A tryptophan on a strand is the landmark of this site on the bacterial molybdopterin synthase catalytic subunit. The site also includes a loop phenylalanine, a helix that mixes nonpolar and acidic side chains, and a short basic stretch. The binder is a helical minibinder of 91 residues.

Target sequence: MFVLTTKAINEIEIPPLLKSLNNGGIVLFEGVVRNHNEGRAVRSLEYECFNEMAQLEGDAIINDAFLKFGIKHIYAIHRYGHLELGEVALRVAVSAPHRTEAFFVCQFVIDEIKRRVPIWKKEHYVEGASDWVACHSCGGPHP

Starting binder sequence: MSEAERMRRKIEEARDALAAVDPKKDPRRVARRARRHAQLILEAIERGLLPEGELREEFMELLKLIEDSLKSPEGLGYYRIFQKIQRELNR

Co-folded model of the target and the binder:
């Protein structure tokens, strides 16, 4: 299951679908807003989300994980809009028969989300010795 | 005029042409113009003609212009190009 939300992720319960007597490994991953990016202090983040494509790609990623690994107990939720430092942007939960599969599938899902899902972050930096802020709409590395 | 300058002009013209169509009145024309715009963006990526940051911003504008069109059969007809652009920009 792939979910997009503007709500705080810590208020959202992990679905019962992860509860299976055949599964002995559960992996939980959270991507949080950090206070630094590329050596610059980060004040906050905004995620732009193109909901129609994002939902289609997210659903396809979950299906790809099932087709490739046979693992269907996958829950992924990505927050968009404005986030403060330390807030959770992405949560991925995988339940599998064994821990090795759970870790591998969790990594696969995270990597595919970052590559395929059109959710782009805009970071609001603290620049210089002041609270002067330059908003950079940047999707790639800078020198 | 350089290849990069020619490509930038083509992309700008395609964006303007797409923006000029009311998607509620002519969804097939929106689909054709969105496809043309996307094809130019993808060509620029594949040939390395323009900075990726510029092409990412152009793709974001394209997605904003056609977001509701992806719900229709016409929108699904050009969806593969959008998938390829997204994957290329985040490889």
């Amino acid at each position: 299951m792939f979910v997009l939300t503007t709500k705080a992720i810590n208020e959202i319960e992990i679905p019962p679908l992860l509860k299976s007597l055949n599964n002995g490994g559960i992996v939980l991953f959270e991507g949080v807003v950090r206070n630094h990016n590329e050596g610059r202090a980060v004040r906050s983040l905004e995620y732009e989300c193109f909901n129609e494509m994002a939902q289609l790609e997210g659903d396809a990623i979950i299906n790809d994980a099932f087709l490739k690994f046979g693992i269907k107990h996958i829950y992924a939720i990505h927050r968009y809009g404005h986030l403060e430092l330390g807030e959770v942007a992405l949560r991925v939960a995988v339940s599998a028969p064994h821990r090795t599969e759970a870790f591998f599938v969790c990594q696969f899902v995270i990597d595919e989300i970052k590559r395929r899902v059109p959710i782009w972050k805009k970071e609001h930096y603290v620049e210089g010795a002041s609270d002067w802020v330059a908003c950079h709409s940047c999707g790639g590395p800078h020198p | 005029m350089s290849e990069a300058e020619r490509m930038r002009r083509k992309i700008e013209e395609a964006r303007d042409a797409l923006a000029a169509v009311d998607p509620k009145k002519d969804p097939r024309r929106v689909a054709r113009r969105a496809r043309r715009h996307a094809q130019l963006i993808l060509e620029a990526i594949e040939r390395g003609l323009l900075p990726e940051g510029e092409l990412r911003e152009e793709f974001m504008e394209l997605l904003k212009l056609i977001e509701d069109s992806l719900k229709s059969p016409e929108g699904l007809g050009y969806y593969r190009i959008f998938q390829k652009i997204q994957r290329e920009l985040n490889r």

Every structure and every effect on binding described here comes from a computational model, not from measurement.

At the start, Phe59, Met60, Leu63 and Lys64 on helix 3 of the binder cover the patch formed by the target's Phe50 and Trp120. The following loop runs past target Asn51 and Glu52. Helix 4 meets target Met53, Leu56 and Glu57, as well as the segment from Arg115 to Pro118. Each design is compared with the baseline, the best design so far, which at first is the starting sequence.

The first design carries R56P in helix 3, where the binder's arginine has no steady partner on the target. The mutation is predicted to be harmful. The model cannot place the binder with confidence, probably because proline, which lacks a backbone NH, disturbs the helix that presents the nonpolar side chains.

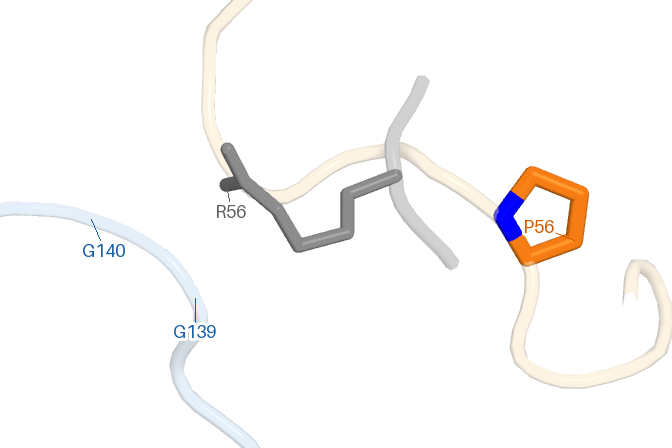
R56P laid onto the baseline pose near target Gly139 and Gly140, with the old side chain gray, the new one orange and target residues blue, as in all close-ups. These views use one predicted model apiece and draw its polar contacts as dashes; some don't hold up in repeat predictions, and the text doesn't count them.

N90S shortens a residue at the end of helix 4 that rests against target Arg115. Predicted affinity decreases, and no reliable arrangement of the complex emerges. Serine is still polar, but it may be too short to reproduce the fit of asparagine.

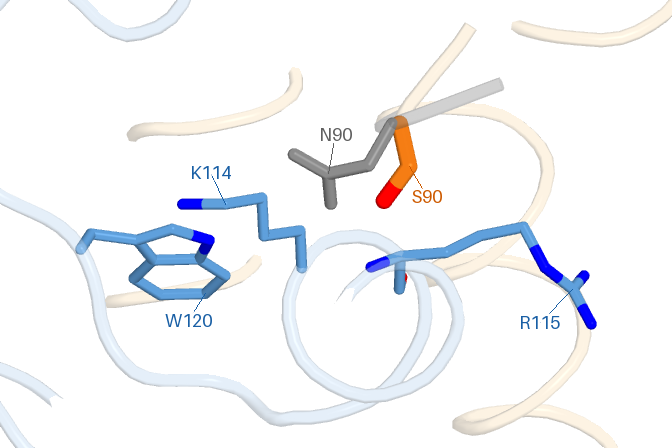
N90S overlaid on the baseline pose, with target Lys114, Arg115 and Trp120.

Binder Gln83, also on helix 4, forms a hydrogen bond with target Glu57. With Q83M the modelled interaction gets weaker, and the binder's position becomes uncertain. A plausible cause is that methionine puts a long nonpolar chain beside a carboxylate, which prefers water or a hydrogen-bond donor.

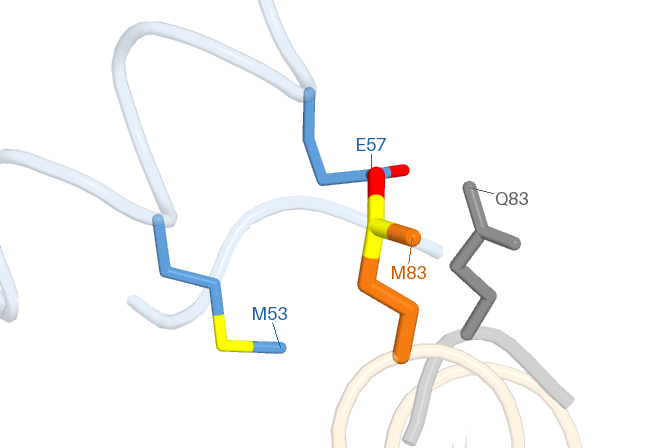
Q83M with target Met53 and Glu57.

K64Y puts an aromatic ring in place of the helix 3 lysine that lies against target Phe50. This is predicted to be damaging. There is no dependable pose to inspect, but a rigid ring may fit poorly where a flexible chain can adapt, and the positive charge is lost as well.

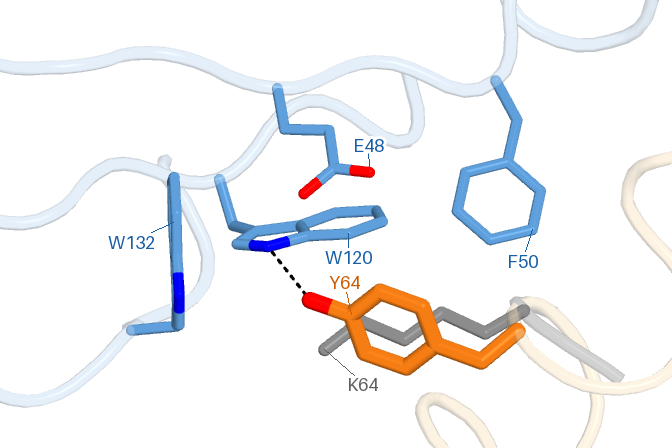
K64Y with target Glu48, Phe50, Trp120 and Trp132.

Tyr79 on the binder's helix 4 touches target Met53, Leu56 and Glu57, and hydrogen-bonds to that glutamate. In the Y79N design, predicted affinity decreases. The model no longer settles on a binding mode, presumably because asparagine offers neither the ring's broad surface nor the reach of its hydroxyl.

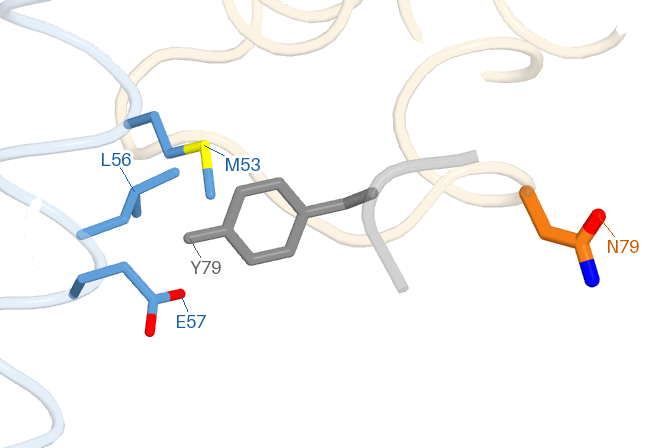
Y79N superimposed on the baseline pose, with target Met53, Leu56 and Glu57.

E57D trims one methylene from the binder's own Glu57, a helix 3 residue with no lasting target contact. The change is predicted to be harmful and leaves the docking uncertain. Contacts do not explain this, although aspartate's lower preference for helices could contribute.

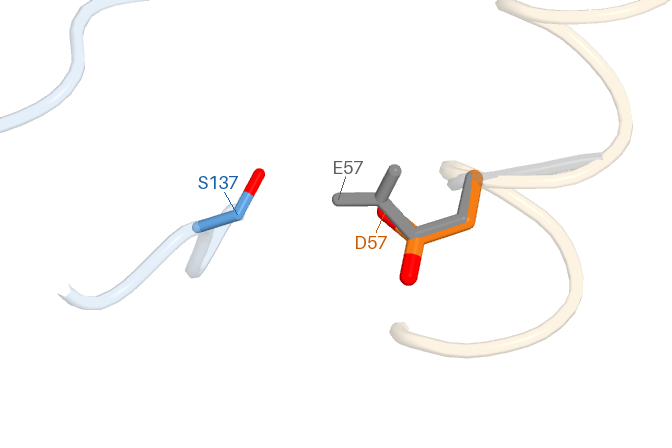
Binder mutation E57D laid onto the baseline pose near target Ser137.

Q83W replaces the helix 4 glutamine that bonds to target Glu57 with tryptophan. The modelled interaction gets weaker, and the complex has no trustworthy geometry. As with methionine, a large and mostly nonpolar group may crowd the glutamate or screen it from water.

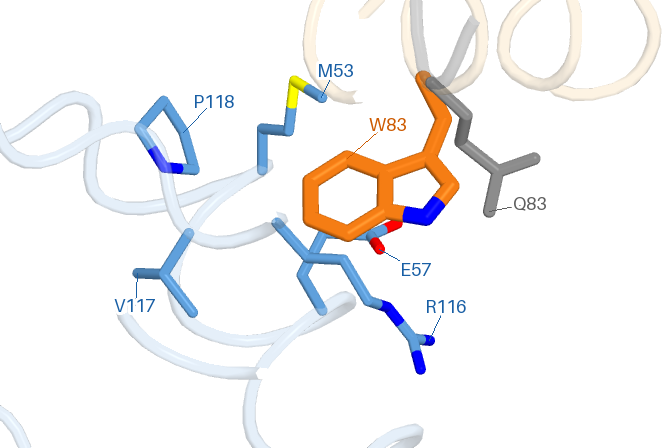
Q83W overlaid on the baseline pose, with target Met53, Glu57, Arg116, Val117 and Pro118.

In the binder's loop, Lys71 lies along target Glu52 and forms a salt bridge with it. K71N is predicted to be damaging, and the binder loses its well-defined placement. A short, neutral asparagine probably replaces neither the charge pairing nor the packing.

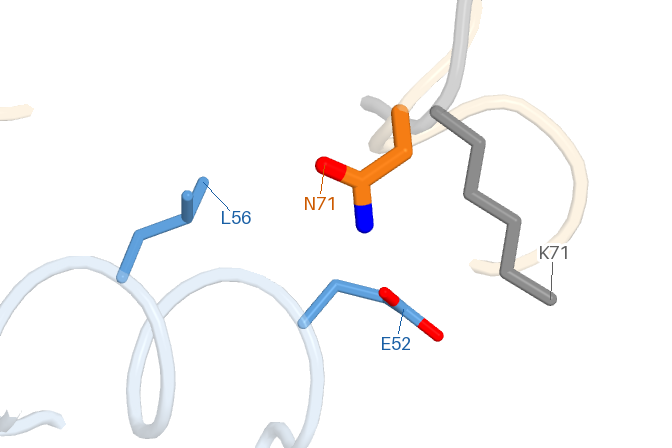
K71N on the baseline pose, with target Glu52 and Leu56.

Q83V exchanges binder Gln83, the hydrogen-bond partner of target Glu57, for a small branched side chain. It is predicted to be tolerated, ranking about level with the baseline, and is not carried forward. Val83 only grazes target Met53 and Glu57, and binder Glu67 loses its hydrogen bond to the backbone of target Asn51. The glutamine's bond thus seems dispensable, which suggests that the trouble with methionine and tryptophan is their greater size.

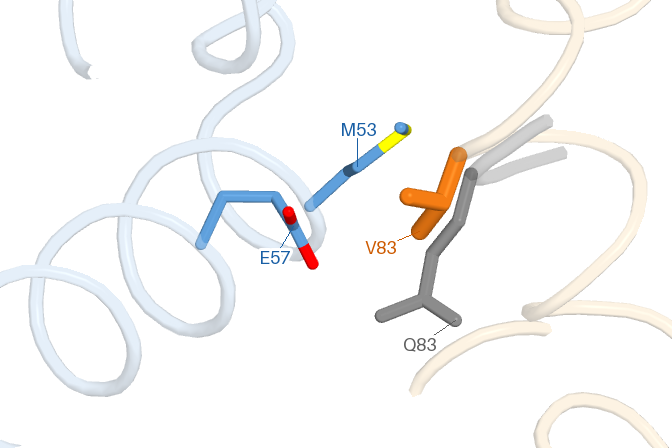
Q83V with target Met53 and Glu57.

N90W brings a large ring to the end of helix 4, where asparagine touches target Arg115. Predicted affinity decreases, with no convincing pose for the complex. Since serine also does worse, the position may favor asparagine's particular combination of size and polarity.

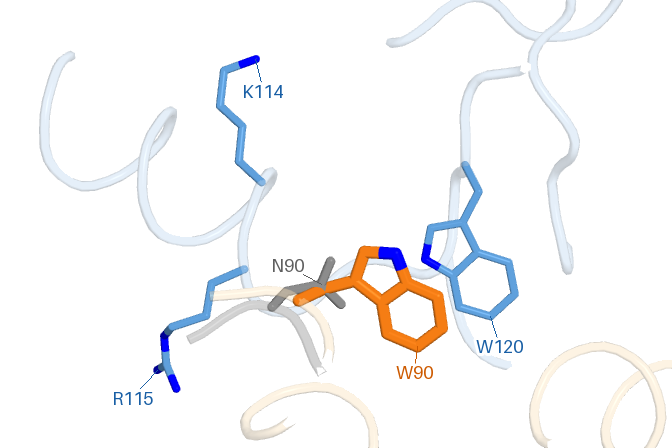
N90W superimposed on the baseline pose, with target Lys114, Arg115 and Trp120.

Binder Phe82 on helix 4 presses against target Met53, and F82A cuts it back to a methyl group. The mutation is predicted to be harmful. The model is unsure where the binder sits, perhaps because alanine leaves a gap over the methionine.

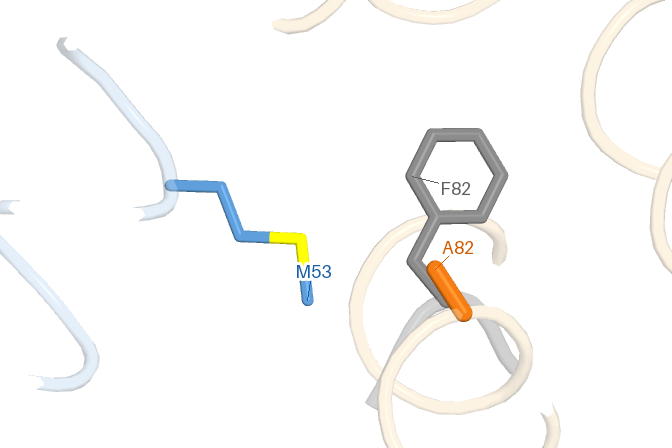
F82A laid onto the baseline pose beside target Met53.

F59R swaps the helix 3 phenylalanine that contacts target Trp120 for arginine. Here the modelled interaction gets weaker, and the pose is unresolved. Arginine can stack on tryptophan, but its charge is costly to bury, and this spot probably suits a nonpolar partner better.

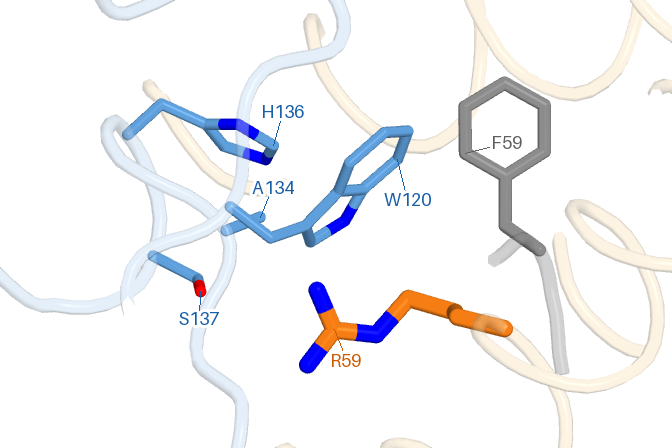
F59R with target Trp120, Ala134, His136 and Ser137.

D68G removes the side chain of a binder loop aspartate that makes no consistent contact with the target. This mutation is predicted to be helpful, and the design becomes the baseline. The backbones of binder Gly68, Leu70 and Lys71 now hydrogen-bond to target Glu52. In exchange, the Lys71 salt bridge is lost, as is the bond from binder Glu67 to target Asn51. Glycine's flexibility likely lets the loop turn its NH groups toward the carboxylate, and removing a nearby negative charge may also ease repulsion.

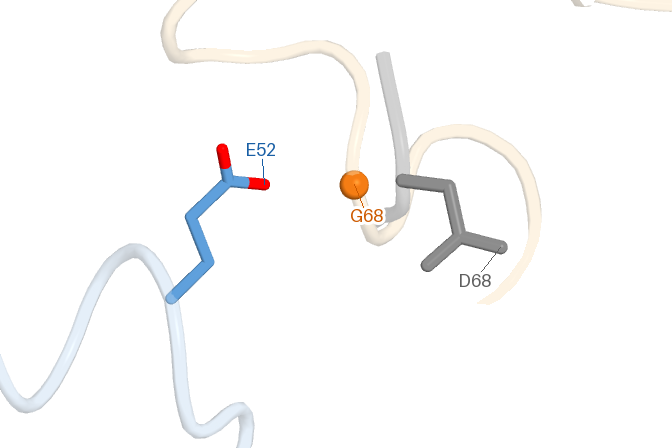
D68G with target Glu52.

In the baseline carrying D68G, Lys64 on the binder's helix 3 touches target Phe50 and also forms a salt bridge with target Glu48. With K64R, predicted affinity increases, and the mutation is kept. Arg64 has the same partners, so the contacts alone do not explain the gain. Its flat guanidinium group may pair better with the carboxylate and lie better against the ring, while retaining the charge and flexibility that tyrosine lacks.

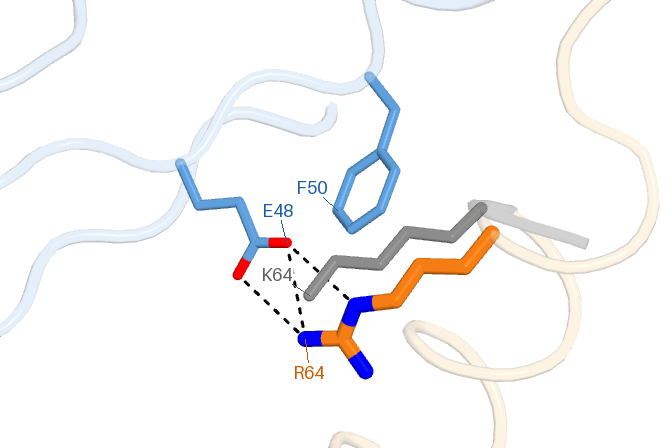
K64R with target Glu48 and Phe50.

F82L, added to D68G and K64R, puts leucine in place of the helix 4 ring that leans on target Met53. It is predicted to be highly advantageous, and this design takes over as the baseline. Leu82 still contacts Met53, so the large gain may come from shape. Leucine could fit the methionine more comfortably than a flat ring does, while supplying bulk that alanine cannot.

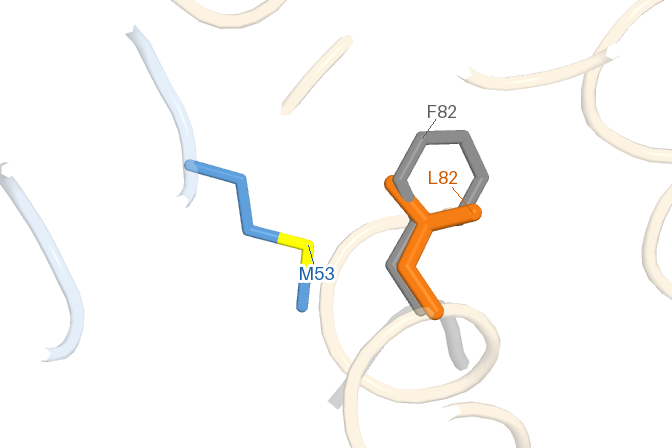
F82L with target Met53.

Binder Gln86 on helix 4 nestles among target Met53, Arg116 and Pro118, and hydrogen-bonds to the backbone of target Arg115 and Val117. Q86E keeps its shape but turns the amide into a carboxylate. The modelled interaction gets far weaker, no credible pose remains, and the mutation is dropped. The likely reason is that glutamate cannot donate hydrogen bonds to backbone carbonyls and brings a charge into a closely packed spot. The nearby arginines evidently do not compensate.

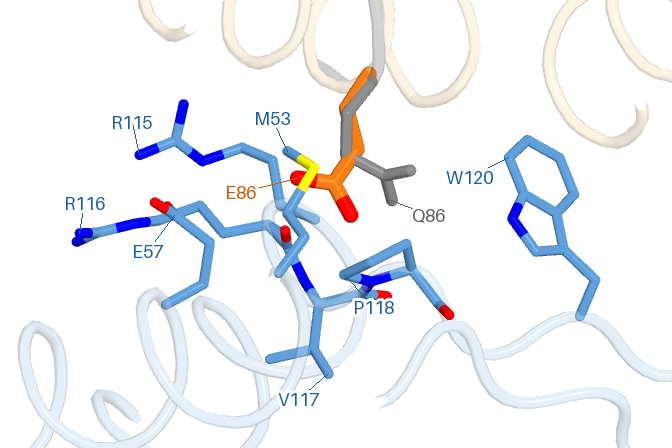
Q86E overlaid on the baseline pose, with target residues including Met53, Arg115, Arg116, Val117 and Pro118.

The best design overall combines D68G, K64R and F82L. It ranks far above the start in predicted binding, and its interface is modelled with confidence.

Final binder sequence: MSEAERMRRKIEEARDALAAVDPKKDPRRVARRARRHAQLILEAIERGLLPEGELREEFMELLRLIEGSLKSPEGLGYYRILQKIQRELNR

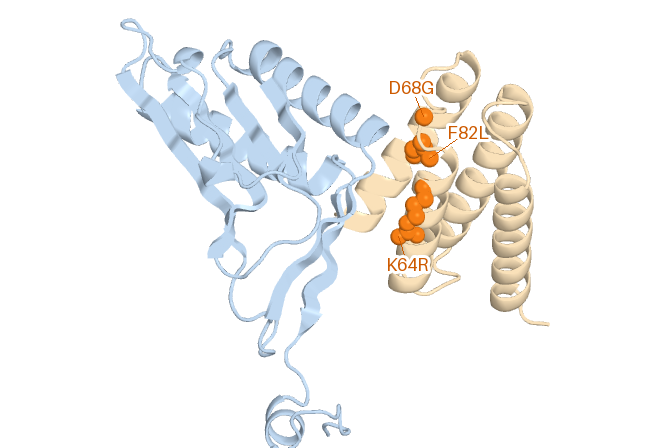
The whole final complex, with the target pale blue, the binder pale orange and the mutated residues of D68G, K64R and F82L as orange spheres.

The predictions favor a binder that covers target Phe50 and Trp120 with a nonpolar helix face, here Phe59, Met60 and Leu63. Beside that face, binder position 64 does best with a long, positive side chain that reaches target Glu48, with arginine ahead of lysine. Around target Glu52, they favor a loop with glycine at position 68, so that the backbone of binder residues 68 to 71 can hold the carboxylate.

On helix 4, the preferred partners for target Met53 are a medium-sized aliphatic residue, Leu82, and the ring of Tyr79, which also bonds to target Glu57. The neutral amide of binder Gln86 suits the target backbone at Arg115 and Val117. Asparagine is the best of the residues tried at binder position 90, while position 83 accepts glutamine or valine.

In the binder, the same predictions argue against a negative charge at 86, arginine at 59, tyrosine at 64, large nonpolar groups at 83 or 90, and much shorter side chains at 71, 79 or 82. They also disfavor proline at 56 and aspartate at 57, which suggests that helix 3 needs helix-friendly residues even at positions that start without a steady target contact.